Engineer: The target is a DUF1364 domain-containing protein, with this sequence: MKHKSKKITQSAKGEECQIRIPGVCNFNEETTVFCHLNGAGMALKNNDNEGAYGCSNCHAAMDGQLKTTFSHDELKLMHLEAVMRTQRILLEKELIVLK

The starting minibinder is: QKILKMRIDKDPDGKNYERLEVGEDDPEGRKKMVNMLKEAKKHYSKDTAKAVDKLIKAVESGASLNELNKLFQKLQKLLLYSKERITAGIHVVQ

The predicted pose of the binder on its target:
């Protein structure tokens, strides 16, 4: 099923950051947003569930707005791991379902 | 005010973890942090255990939360890829 879901993106508010870049993450649940994997210029899946709960600092780091000592590939891996953790949370919240 | 938040994940999916919040003038939080780091260290490689020892010594010597956060950043590759992943960050409370 293909659709945008405001319920999924809005579900990030108040949630624990799943990206948790060491020394970068602010652990402030009030800043948590749904950080889509979609980068500029990439072929993209249409499902809104392909993202991670990320605090404002981790989101900025994934967008290249905040410096870290991690390489682009290391940041991508952390983002992908966070997506997997977030999928489990979305399933538990019944915001996504398995057929 | 500033709070250092630290998390130690016991498994890759994040179900088993320990979490701690430490304030700037928080001797009990610092004691808990040292105890958590000493326990986690037991599961690490020699190089990672040395990195954790640097953190422990800095906490015990009274390093500021900013100094501890900088040390976490410097050691992040060792801490992130450790058996029990350590992550930390500064939360500024309004």
């Amino acid at each position: 099923m293909k659709h945008k879901s405001k319920k999924i993106t809005q579900s990030a508010k108040g949630e624990e950051c799943q990206i948790r870049i060491p020394g970068v993450c602010n652990f402030n649940e009030e800043t948590t947003v749904f950080c889509h994997l979609n980068g500029a210029g990439m072929a993209l899946k249409n499902n809104d569930n392909e993202g991670a709960y990320g605090c404002s600092n981790c989101h900025a780091a994934m967008d290249g707005q905040l410096k870290t000592t991690f390489s682009h590939d290391e940041l991508k891996l952390m983002h992908l791991e966070a997506v997997m953790r977030t999928q489990r949370i979305l399933l538990e919240k019944e915001l996504i379902v398995l057929k | 005010q500033k709070i250092l938040k630290m998390r130690i994940d016991k498994d890759p999916d994040g179900k088993n973890y320990e979490r701690l919040e430490v304030g700037e003038d928080d001797p009990e939080g610092r004691k808990k942090m040292v105890n958590m780091l000493k326990e986690a260290k037991k599961h690490y490689s020699k190089d990672t255990a040395k990195a954790v020892d640097k953190l422990i010594k800095a906490v015990e010597s009274g390093a500021s939360l900013n100094e501890l956060n900088k040390l976490f950043q410097k050691l992040q590759k060792l801490l992130l890829y450790s058996k029990e992943r350590i992550t930390a960050g500064i939360h500024v409370v309004q």

Analyst: All structures and binding outcomes here are computed predictions rather than measurements.

Engineer: Binder R85, on strand 3, pairs with target E81 near the target's own R85, while binder I90 grazes target C25 and N26. How do R85Y and I90S affect the bound state?

Analyst: It is predicted to be destabilised, so the starting design remains the baseline. No reliable pose emerges, leaving the new contacts unknown. Losing the salt bridge may contribute, but either mutation could be responsible.

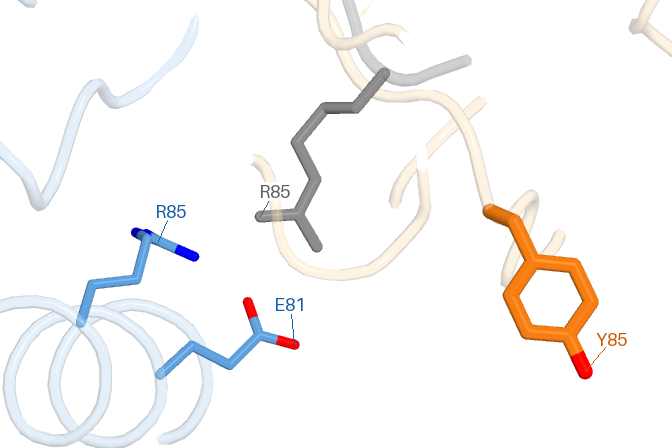
R85Y laid onto the earlier pose near target E81 and R85, with the old side chain gray, the new one orange and target residues blue. Each close-up shows one of several predicted models, with close polar atoms joined by dashes; only those that persist from model to model count as bonds in the text.

Engineer: Binder R7, on strand 1, pairs with target E16 and lies against positively charged R20. Binder Q76, on helix 3, touches target P22 and F70 and hydrogen-bonds to T69. Say we introduce R7Y and Q76G: gain, loss or no real change?

Analyst: A large predicted gain, and both enter the baseline. Y7 hydrogen-bonds to target E16 and rests against R20 and F27, while G76 only brushes target P22. Relief of charge repulsion or of crowding could explain it; this step cannot separate them.

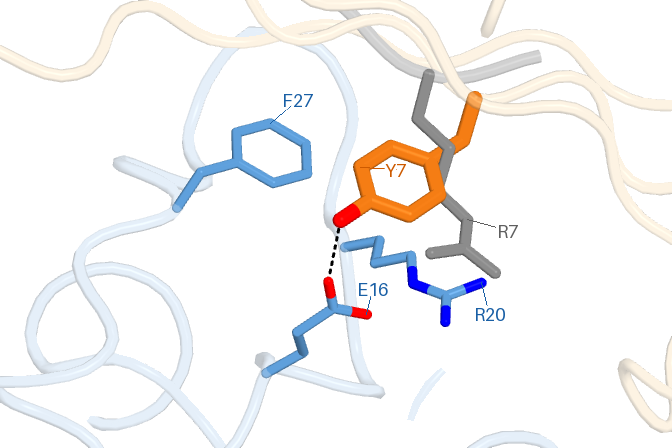
R7Y with target E16, R20 and F27.

Engineer: Consider A88K, on strand 3, where the binder's alanine shares a backbone hydrogen bond with target G23. Does it raise, lower or preserve binding?

Analyst: It lowers predicted binding sharply, so alanine stays. K88 finds no lasting contact, and the pose shifts, with binder K15 now pairing with target E92. A long, charged side chain probably cannot fit where the backbones meet.

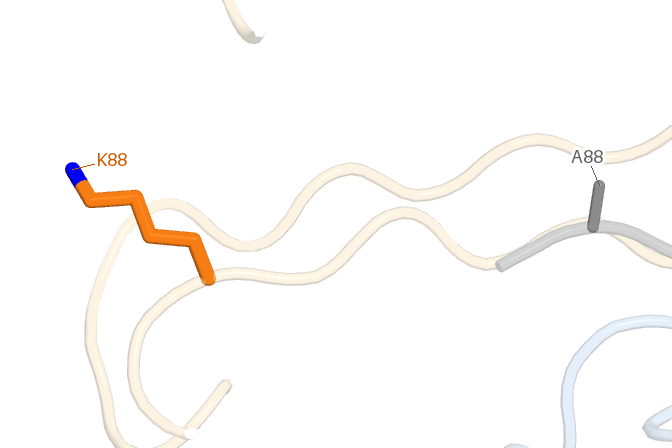
A88K, with the old binder laid onto the new pose and no target residue close enough to draw.

Engineer: Binder Q73, on helix 3, now touches target P22, and binder H91, on strand 3, touches target N28. Do Q73E and H91L improve recognition?

Analyst: Yes, predicted recognition improves, and both join the baseline. E73 contacts target P22 and F70 and hydrogen-bonds to T69. L91 covers target F27 and N28, and binder I90 gains a backbone bond to target C25. Glutamate accepts hydrogen bonds well and leucine suits an aromatic neighbour, so either may help.

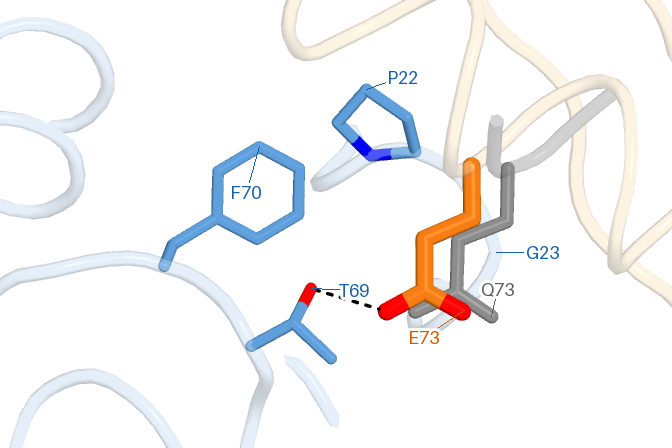
Q73E with target P22, G23, T69 and F70.

Engineer: Binder D13, in a loop, skims target R85 and R88, and binder F72, on helix 3, skims target P22. Should D13Y and F72D go into affinity maturation?

Analyst: No; they are predicted to undermine binding severely. Y13 meets target M84 and bonds through its backbone to R88, while D72 hardly reaches target P22 and G23. The pose moves, and binder E73 loses its bond to target T69. Replacing a hydrophobic residue with aspartate might unsettle helix 3, though the tyrosine could also drive the shift.

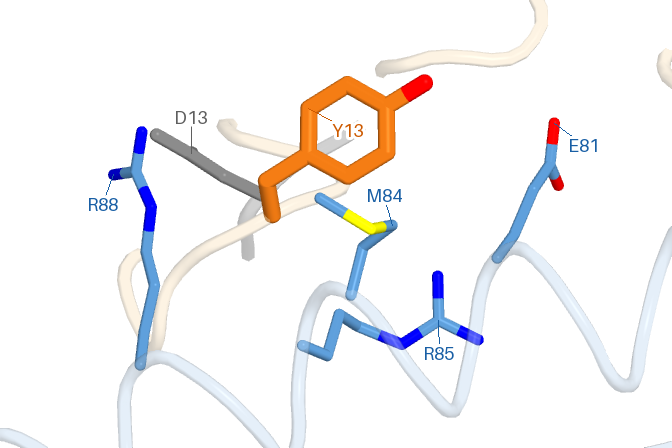
D13Y with target E81, M84, R85 and R88.

Engineer: Binder Y7 contacts target E16, R20 and F27, and binder R85 pairs with target E81. How would you characterise the impact of Y7G and R85P on the bound state?

Analyst: It is strongly destabilised in the prediction, and neither is kept. G7 only grazes target F27, P85 has no steady partner, and the pose changes. Removing two interacting side chains is probably costly, and proline may also distort strand 3.

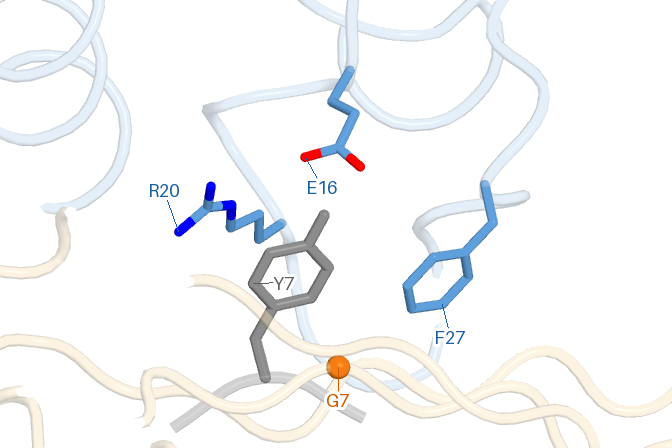
Y7G with target E16, R20 and F27.

Engineer: Binder K5, on strand 1, leans on target F27. Say we put in K5P: gain, loss or no real change?

Analyst: No real change is predicted, so the baseline stands. Proline still lies against target F27, suggesting that this contact does not need lysine's charge.

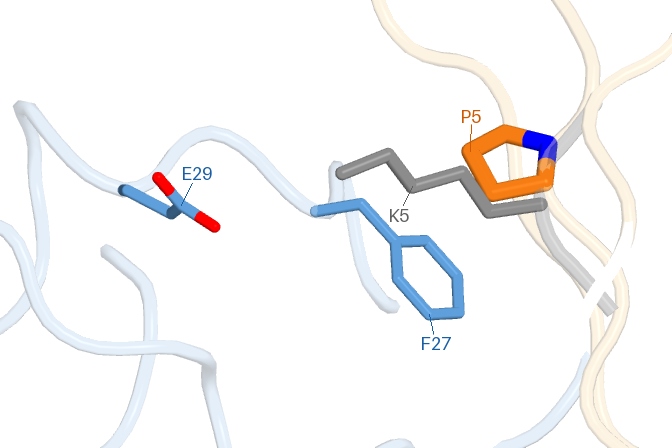
K5P with target F27 and E29.

Engineer: Consider the reversal Y7R. The binder's tyrosine hydrogen-bonds to target E16 and touches R20 and F27. Does arginine raise, lower or preserve binding?

Analyst: It raises predicted binding and enters the baseline. R7 regains its salt bridge with target E16, which apparently outweighs the nearby positive charge of target R20. This hints that Q76G drove the earlier gain, although other binder residues have changed since.

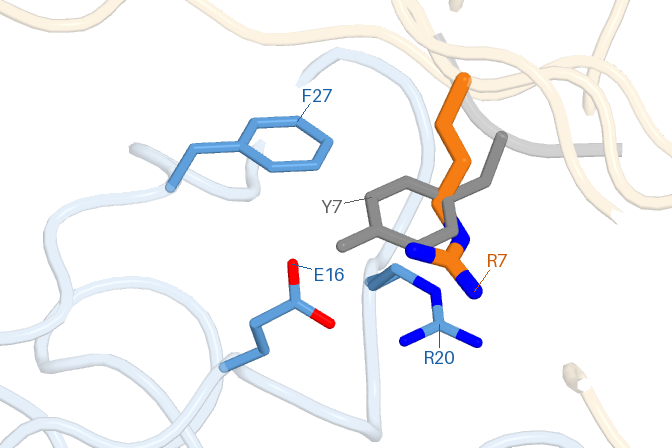
Y7R with target E16, R20 and F27.

Engineer: Binder V92, on strand 3, has no persistent target contact. Does V92I confer improved recognition?

Analyst: No; predicted recognition is essentially unaffected, and valine stays. Isoleucine makes no lasting contact either, so its extra carbon seems to add nothing to the interface.

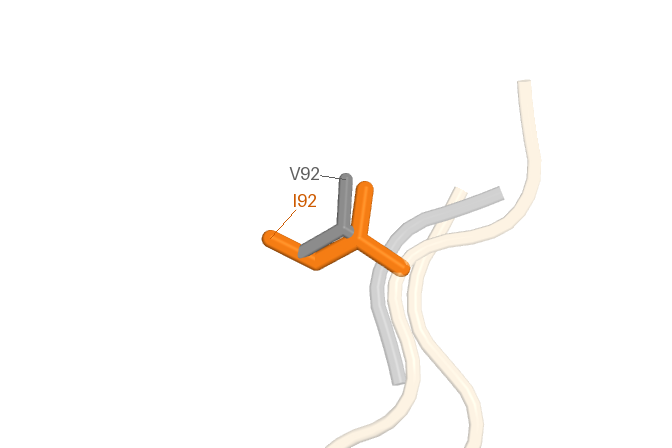
V92I, with no target residue close enough to draw.

Engineer: Binder L91 now rests on target N28, while binder V92 has no steady partner. Should L91Q and V92I go into affinity maturation together?

Analyst: Optional; modelled binding seems unaffected, and the baseline stays. Q91 keeps the contact with target N28, and I92 remains unengaged. That polar neighbour apparently accepts an amide as readily as leucine.

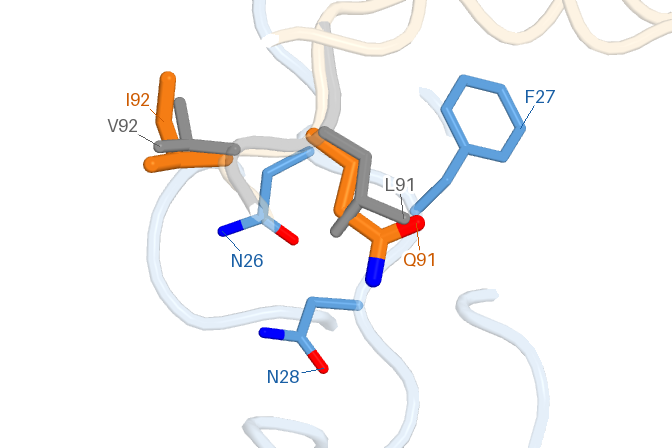
L91Q and V92I with target N26, F27 and N28.

Engineer: Binder E39, on helix 1, has no regular target contact, and binder L91 touches target N28. What do E39K and L91Q do to the bound state?

Analyst: It is predicted to be about the same, so neither is adopted. Q91 again meets target N28. K39 finds no partner, which probably explains why reversing the charge matters little.

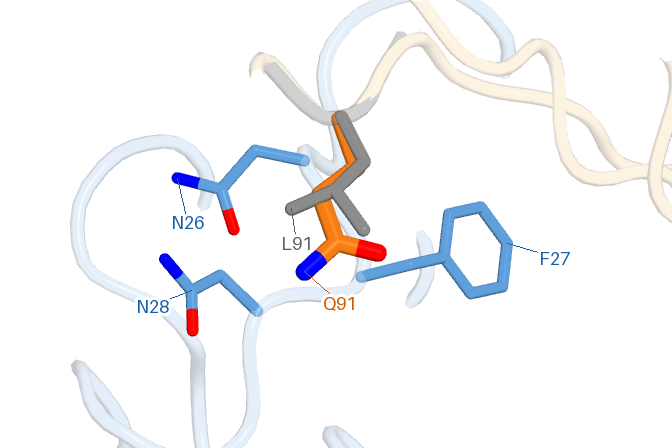
L91Q with target N26, F27 and N28.

Engineer: Say we combine E84Y, at a binder loop position without a stable target contact, with L91Q, where leucine meets target N28. Gain, loss or no real change?

Analyst: No real change in computed binding, and the baseline holds. Q91 preserves that contact, while Y84 engages nothing consistently. An aromatic ring presumably offers little without a surface to cover.

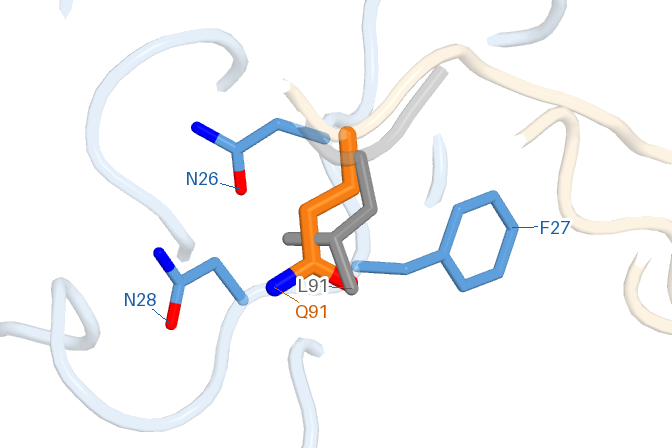
L91Q beside target N26, F27 and N28.

Engineer: Consider E28K with L91Q. Binder E28, on helix 1, lacks a steady target contact, and L91 sits against target N28. Is binding raised, lowered or preserved?

Analyst: Preserved, by prediction, with neither carried forward. K28 stays unengaged and Q91 still touches target N28. This helix 1 charge also appears unimportant to the interface.

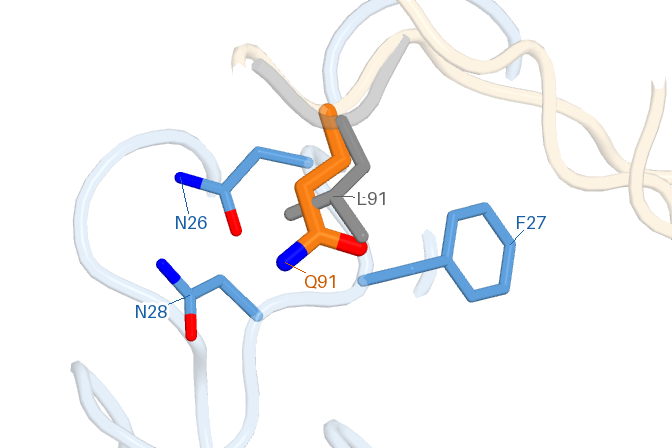
L91Q near target N26, F27 and N28.

Engineer: Binder K5 lies against target F27. Does K5G improve recognition?

Analyst: No; predicted recognition is about the same, and lysine stays. G5 scarcely reaches target F27, but binder R7 now touches that ring. Binder D9 and R19 also form salt bridges with target R20 and E29, respectively, which may compensate.

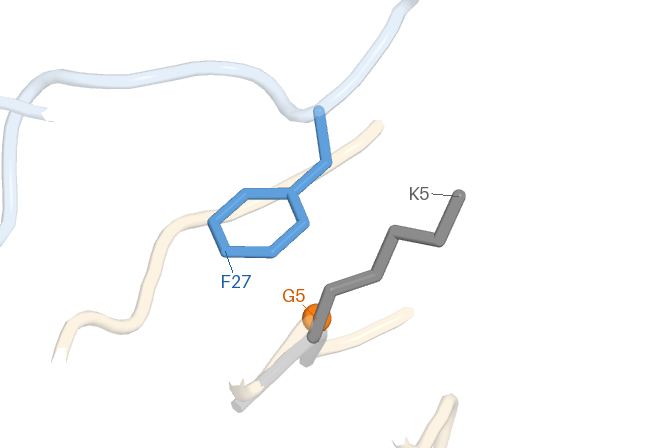
K5G with target F27.

Engineer: Binder R7 pairs with target E16 alongside R20, and binder L91 contacts target N28. Should R7K and L91A go into affinity maturation?

Analyst: No; they are expected to weaken binding greatly. K7 keeps the same kinds of contact as arginine, whereas A91 loses target N28 and only brushes N26. Alanine may be too short, but the contacts do not fully explain so large a drop, and lysine could share the blame.

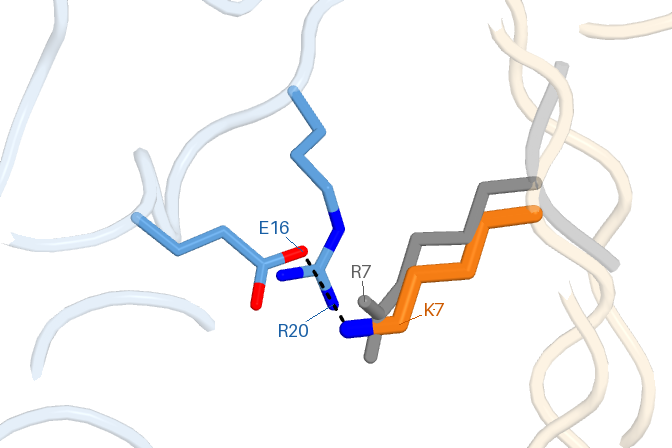
R7K with target E16 and R20.

Engineer: Binder E73 touches target P22, T69 and F70, hydrogen-bonding to both the backbone and side chain of T69. Binder I90 grazes target C25 and N26. How do E73W and I90Q affect the bound state?

Analyst: It is heavily destabilised in the prediction, so both are dropped. W73 lies across target G23, V24, T68 and T69 and bonds to the G23 backbone, while Q90 skims target G23 and C25. The ring's contacts may not replace the lost T69 bonds, though its effect is not isolated.

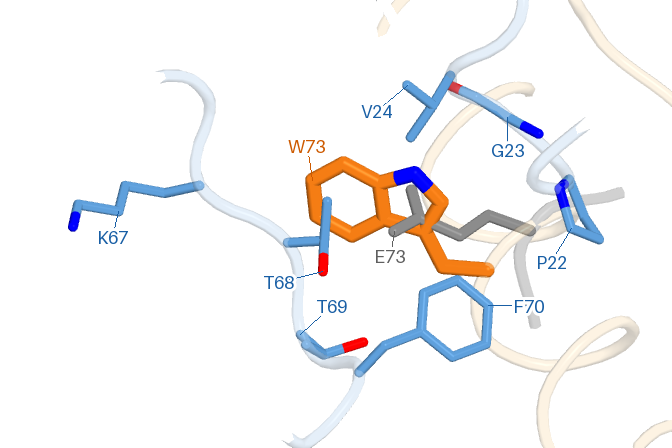
E73W with target P22, G23, V24, K67, T68, T69 and F70.

Engineer: Binder E73 holds those bonds to target T69, and binder T87, on strand 3, lightly touches target R20, P22 and F27. Say we introduce E73R and T87W: gain, loss or no real change?

Analyst: A large predicted loss, and neither is kept. R73 touches target P22, G23 and F70 without bonding to T69, and W87 rests on target R20. Arginine's side chain cannot accept hydrogen bonds as glutamate does, and tryptophan might crowd the strand; either could matter.

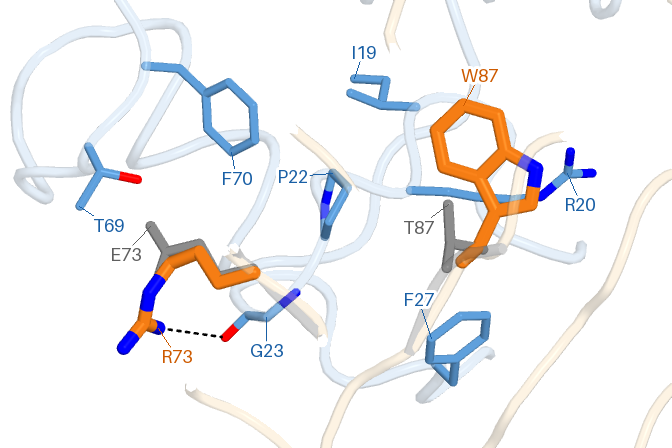
E73R and T87W with target I19, R20, P22, G23, F27, T69 and F70.

Engineer: Which design comes out best overall?

Analyst: The one carrying Q73E, Q76G and H91L, with R7 restored. It is predicted to bind far better than the start, with a confidently modelled interface. Its sequence is: QKILKMRIDKDPDGKNYERLEVGEDDPEGRKKMVNMLKEAKKHYSKDTAKAVDKLIKAVESGASLNELNKLFEKLGKLLLYSKERITAGILVVQ

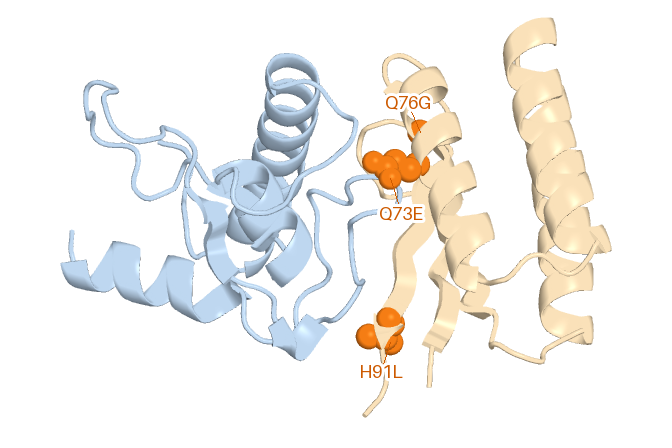
The final complex, with the target pale blue, the binder pale orange and side chains that differ from the start as orange spheres.

Engineer: What does this target want from a binder?

Analyst: On binder strand 1, the predictions favour arginine over tyrosine at position 7, opposite target E16. On helix 3, they favour a hydrogen-bond acceptor, glutamate, at 73 facing target T69, and tiny glycine at 76, although neither mutation appears alone. Binder K77 pairs with target E74, and binder L80 covers target F70 and M78, but no step varies them.

On strand 3, they favour small A88, whose backbone meets target G23, and probably a positive charge at 85 opposite target E81. Leucine and glutamine both serve at 91 against target N28. Binder positions 5, 28, 39, 84 and 92 tolerate the mutations tried without predicted benefit.

The clearest thing to avoid is lysine at binder position 88. Paired mutations also argue, less directly, against tryptophan or arginine at 73, losing the charge at 85, aspartate at 72, and cutting back the side chains at 7 or 91.